# Nanobody variants against a Phyllobacteriaceae response regulator

The target is a response regulator from Phyllobacteriaceae.

Target sequence: MRILLLEDEFLIAMDVEQLCRDNGAREVVTVKDLDEIEQDKVAENFDAAILDVMVSGTSTLGFARRIRAQRLPFIFASGYTDMDEVFQTFPGIPVVDKPYSGGDLIEALAAAISRLRGSGRV

Starting nanobody sequence: QVQLVESGGGVVQPGRSLRLSCAASGFVDRIVWEGWYRQAPGKQRELVASIRVASGSTNYADSVKGRFTISRDNSKNTMYLQMNSLKPEDTAVYYCATVVKLRYIKGWYWGQGTQVTVSS

Predicted starting complex, target first:
Amino acid sequence: MRILLLEDEFLIAMDVEQLCRDNGAREVVTVKDLDEIEQDKVAENFDAAILDVMVSGTSTLGFARRIRAQRLPFIFASGYTDMDEVFQTFPGIPVVDKPYSGGDLIEALAAAISRLRGSGRV
Amino acid sequence: QVQLVESGGGVVQPGRSLRLSCAASGFVDRIVWEGWYRQAPGKQRELVASIRVASGSTNYADSVKGRFTISRDNSKNTMYLQMNSLKPEDTAVYYCATVVKLRYIKGWYWGQGTQVTVSS
Repeated sequence: MRILLLEDEFLIAMDVEQLCRDNGAREVVTVKDLDEIEQDKVAENFDAAILDVMVSGTSTLGFARRIRAQRLPFIFASGYTDMDEVFQTFPGIPVVDKPYSGGDLIEALAAAISRLRGSGRV
Repeated sequence: QVQLVESGGGVVQPGRSLRLSCAASGFVDRIVWEGWYRQAPGKQRELVASIRVASGSTNYADSVKGRFTISRDNSKNTMYLQMNSLKPEDTAVYYCATVVKLRYIKGWYWGQGTQVTVSS
């Protein structure tokens, strides 16, 4: 499993990368700036994504709409307390609060993957 | 685990009112956000109204502002949608949704939906 991680805090990204590898991820690609990725080809290159709500001062919600359109499983991981727009725009997408335990993050990610694959998506 | 039971849907004439209820049971102490969504045939599901449980802060879709009111009775863990001045465009299946925080995960629970039909 190849995971895209949008996270601009280096130590957080290292912890998430190790956690994902310890739980069976083949590769984690960490991106700290949306300009670093081809946003229309994410589902071709990744199996799931973990998104901070803000990366380098830029909202990731526009990107989340794009990967949702590509049918890529994802979750949000956020230290931000005002999540109304996330809930309003992305009903059903799990949110993991920072600071999170490794178990909580992996559980949320697995649920997001299972929901899309188990539903038989169209 | 949280279970949601919706009620109050029905068939009414334009200009009339309905009140939807969404009663939550189970691990309800951790509900942090609730909303009403609706889906008309052939259309995408859309947010109608939402409420933050702790503050009581509300939000409304532009199409329902001034006509619909969301509220919550925290002692009963029940959310309401008062729908006044109903229009044929309000015809849809209405779903309640809750966001529940268990430890550090905010997860979703949904009701099965209640039909609202506005027609002459």

All structures and effects described here come from computation, not experiment.

1. The first design carries R52N in the binder's CDR2 (numbering is sequential along each chain). Arg52 forms salt bridges with target Asp82 and Asp84. The predicted verdict is beneficial, and this design becomes the incumbent. Asn52 hydrogen-bonds to Asp84, while binder Trp33 and Asn59 gain contacts with target Asp84 and Gln88, respectively. The shorter side chain may let its neighbors settle closer, outweighing the lost salt bridges.

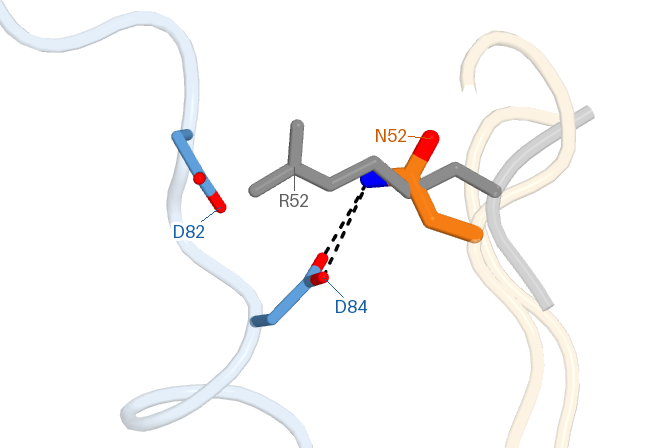
R52N is shown with the old side chain in gray, the new one in orange, and target Asp82 and Asp84 in blue. These views use one predicted model apiece and draw its polar contacts as dashes; a bond that most other predictions lack is treated as absent in the text.

2. W108Y alters CDR3, where Trp108 lies against target Phe87, Pro91 and Gly92 and hydrogen-bonds to the backbone of Ile93. The variant is expected to bind far worse than the incumbent and is set aside. It cannot be placed reliably on the target, but tyrosine plausibly fails to reproduce the indole's broad surface and hydrogen-bond geometry.

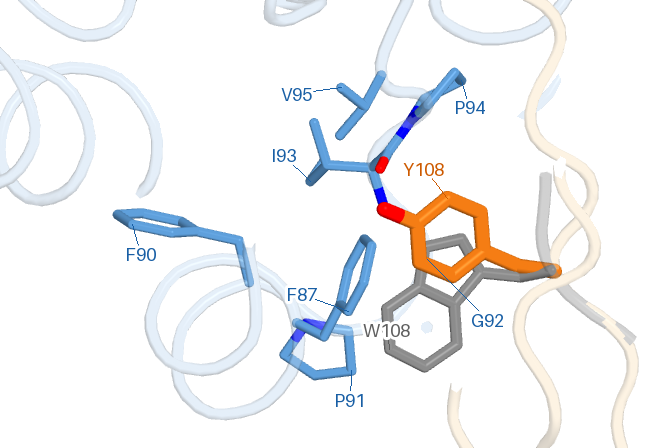
W108Y is laid onto the earlier design's pose, beside target Phe87, Pro91, Gly92 and Ile93.

3. W33K replaces a CDR1 tryptophan that touches target Asp84, Phe87 and Gln88. Predicted binding is severely impaired, and Trp33 stays. No dependable model of the complex emerges. A flexible, charged chain is probably a poor substitute for a ring system spanning this stretch of helix.

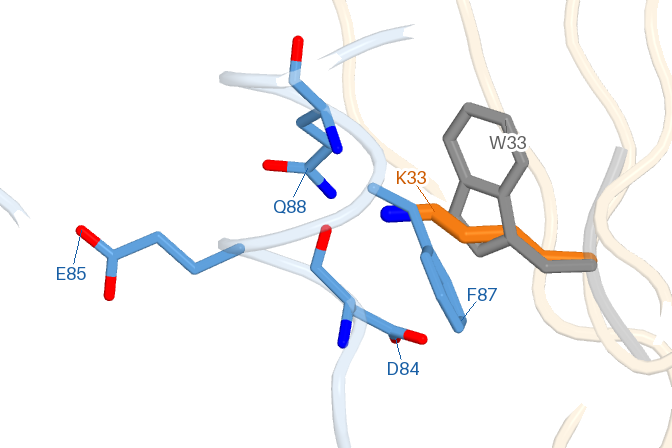
W33K is superimposed on the earlier design's pose, near target Asp84, Phe87 and Gln88.

4. V99I enlarges a CDR3 valine that rests against target Phe87. Computed affinity sinks below the incumbent's, so valine is retained. Ile99 still touches Phe87, and the contacts do not explain the loss. The extra carbon may simply fit less comfortably.

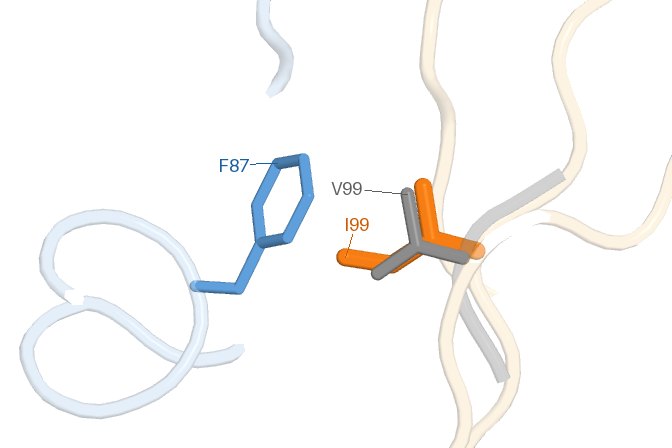
V99I is shown beside target Phe87.

5. N52Y exchanges the binder asparagine that touches and hydrogen-bonds to target Asp84. With this mutation, predicted affinity falls steeply, and Asn52 is kept. The variant's binding geometry is uncertain. Since both arginine and tyrosine fare worse than asparagine, the position seems to suit a compact polar residue.

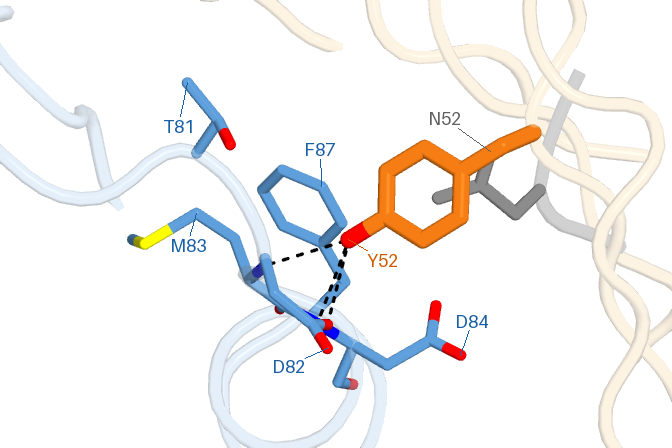
N52Y appears with target Asp82, Met83, Asp84 and Phe87.

6. G107D adds a side chain at a CDR3 glycine that has no persistent contact with the target. The mutation is predicted to be highly beneficial and joins R52N in the incumbent. Asp107 lies against target Pro94 and forms a salt bridge with target Arg115. The gain probably comes from extending the interface to a previously unused positive charge.

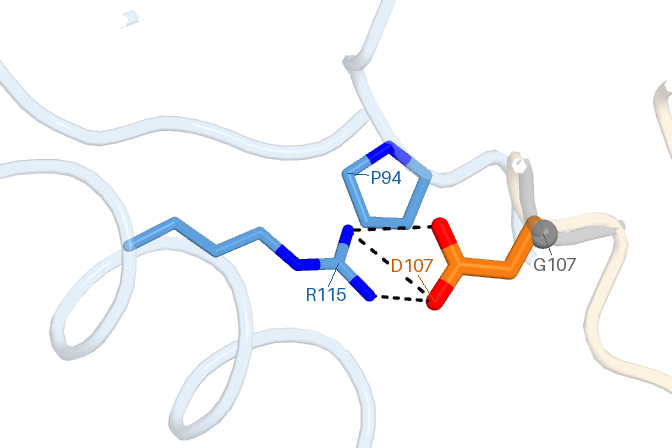
G107D is shown with target Pro94 and Arg115.

7. W108N replaces the binder tryptophan that now covers target Phe87, Pro91, Gly92 and Ile93 and bonds to the Ile93 backbone. The variant is modelled as binding far worse and is dropped. Its position on the target is unresolved. Asparagine can donate a hydrogen bond, but presumably lacks the reach and nonpolar area this patch needs.

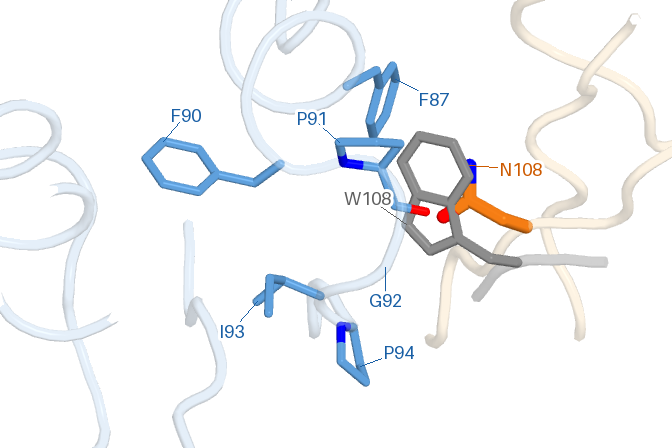
W108N appears with target Phe87 and the segment from Phe90 to Pro94.

8. I105H changes a CDR3 isoleucine that leans on Asp104 and Glu107 in a target helix. Computed binding is greatly impaired, and Ile105 remains. His105 touches target Val96 and Asp104 but not Glu107. Binder Tyr104 gains contacts with target Ser101 and Asp104, while binder Arg103 loses its salt bridge to Asp104. The flat, polar ring may shift the loop unfavorably.

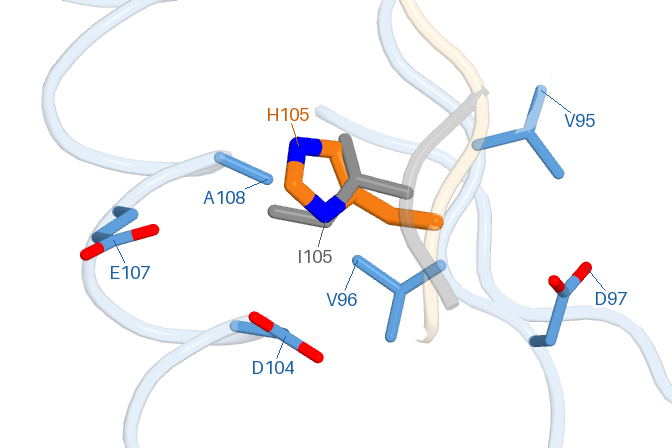
I105H is shown among target Val96, Asp104, Glu107 and Ala108.

9. Y104F removes the hydroxyl from binder Tyr104, which contacts target Asp97, Pro99, Tyr100 and Asp104 and shares a backbone hydrogen bond with Asp97. Predicted affinity stays about level, so the incumbent stands. Phe104 preserves all these contacts, suggesting that the hydroxyl contributes little.

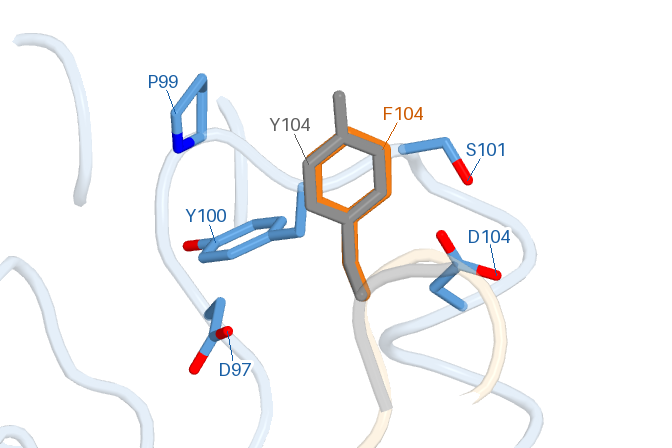
Y104F appears with target Asp97, Pro99, Tyr100 and Asp104.

10. Y104S puts serine in place of the same tyrosine, which lies along target Pro99 and Tyr100. Modelled affinity rises, and the mutation is carried forward. Ser104 gives up Pro99 but keeps the backbone bond to Asp97, and it hydrogen-bonds to target Asp104 through both side chain and backbone. Binder Arg103 gains further contact with Asp104 and a salt bridge to target Glu107. Removing the ring apparently makes these polar interactions possible.

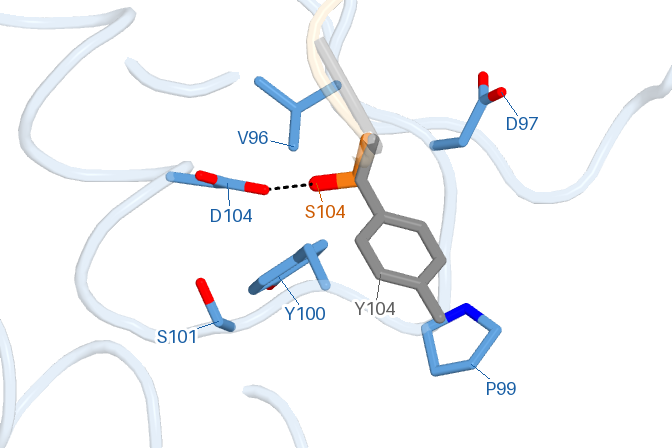
Y104S is shown near target Asp97, Pro99, Tyr100 and Asp104.

11. S104K replaces that serine, which touches target Tyr100 and hydrogen-bonds to target Asp97 and Asp104. The computed effect is inconsequential, and Ser104 stays. Lys104 keeps the Asp97 bond and trades the hydrogen bonds to Asp104 for one to the backbone of target Pro99. The exchange seems even, so small size alone is unlikely to explain serine's advantage over tyrosine.

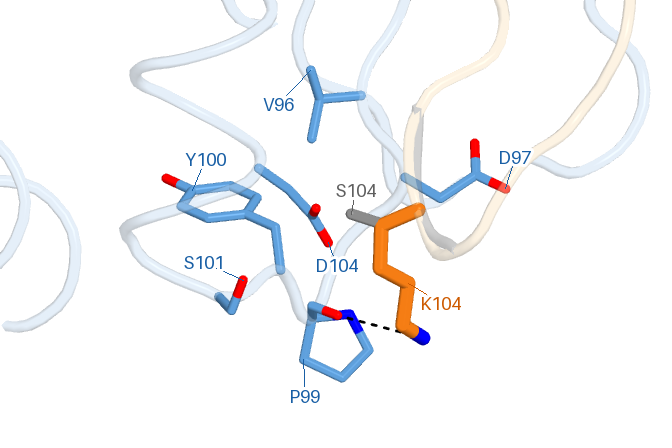
S104K appears beside target Asp97, Pro99, Tyr100 and Asp104.

12. W33K is applied to the current incumbent, whose Trp33 still contacts target Asp84, Phe87 and Gln88. The variant is predicted to bind far worse and is not kept. Lys33 forms a salt bridge with Asp84 and touches Phe87, but binder Asn52 loses its hold on Asp84, and binder Ser50 its hydrogen bond to Gln88. The tryptophan probably supports neighboring contacts that a new charge pair cannot replace.

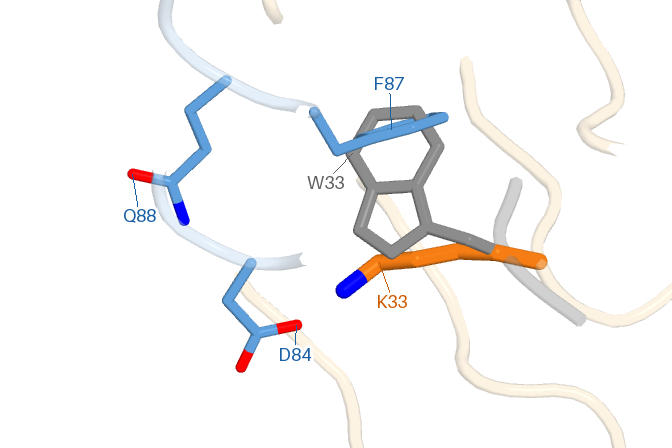
W33K is shown with target Asp84, Phe87 and Gln88.

13. D107Y exchanges the binder aspartate that touches target Pro94 and pairs with target Arg115. Binding is impaired in the model, so Asp107 is retained. Tyr107 instead touches and hydrogen-bonds to target Glu107, and binder Ser104 loses some contact with target Asp97. The new interaction seems to be worth less than those with Arg115 and Pro94.

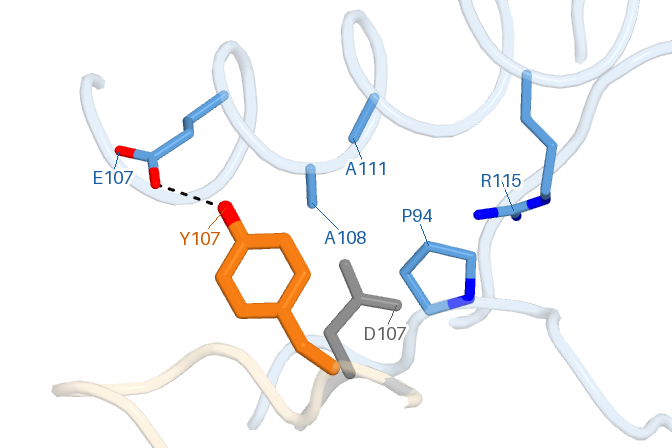
D107Y appears with target Pro94, Glu107 and Arg115.

14. W108R substitutes arginine for the binder tryptophan that spans target Phe87 and the loop from Pro91 to Ile93. Expected affinity drops far below the incumbent's, and Trp108 stays. Arg108 touches only Pro91, and the hydrogen bond to Ile93 is gone. As with tyrosine and asparagine, a hydrogen-bond donor without the indole's shape appears insufficient.

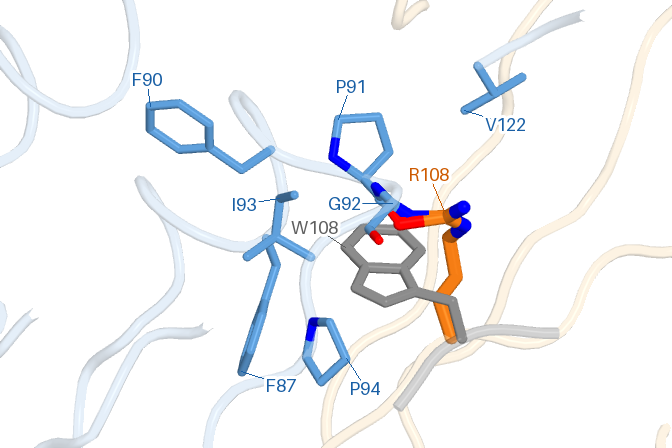
W108R is shown near target Phe87, Pro91, Gly92 and Ile93.

15. S104R changes the binder serine that bonds to target Asp97 and Asp104 and touches Tyr100. Predicted affinity holds roughly steady, and the incumbent is kept. Arg104 retains the backbone-mediated bonds to Asp97 and Asp104 and, like lysine, reaches the backbone of target Pro99. Serine, lysine and arginine each make a side-chain hydrogen bond that the aromatic residues lack, which may explain their similar standing.

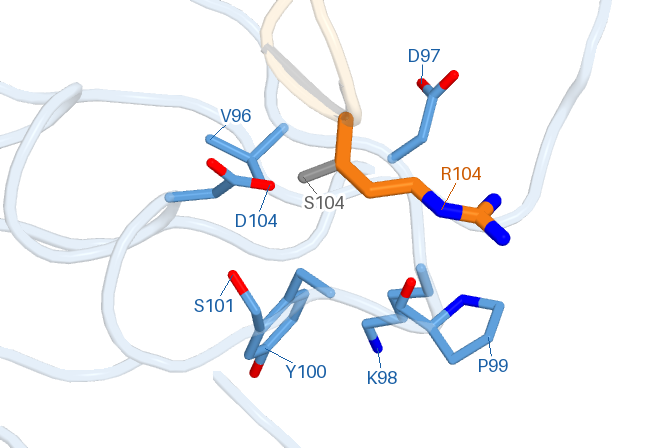
S104R appears with target Asp97, Pro99, Tyr100 and Asp104.

The best of the series is design 10, which combines R52N, G107D and Y104S. Its interface is modelled with confidence, and it is predicted to bind far better than the starting nanobody.

Final sequence: QVQLVESGGGVVQPGRSLRLSCAASGFVDRIVWEGWYRQAPGKQRELVASINVASGSTNYADSVKGRFTISRDNSKNTMYLQMNSLKPEDTAVYYCATVVKLRSIKDWYWGQGTQVTVSS

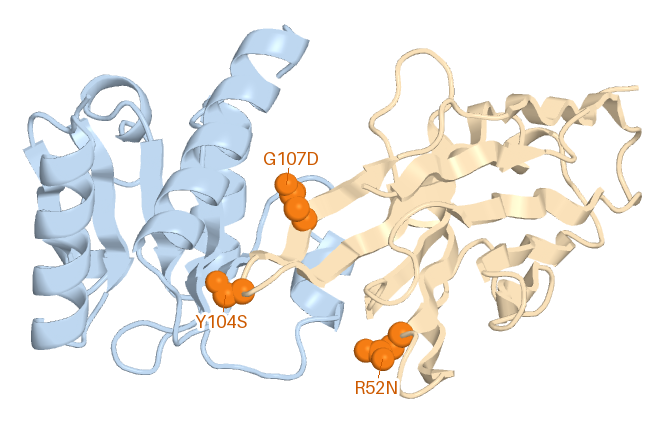
The final complex is shown with the target in pale blue, the binder in pale orange, and the side chains that differ from the start as orange spheres.

The predictions favor a binder that covers target Phe87 and its surroundings with Trp33 and Trp108, supported by valine rather than isoleucine at position 99. In CDR3, they favor aliphatic Ile105 against the target helix and an aspartate at 107 facing target Arg115. Binder position 104 does best with a polar, nonaromatic residue, whether serine, lysine or arginine, and position 52 with a compact hydrogen-bonding partner for target Asp84. The changes to avoid are replacing either tryptophan, even for a salt bridge, adding bulk at 52, and placing histidine at 105 or aromatic rings at 104 and 107.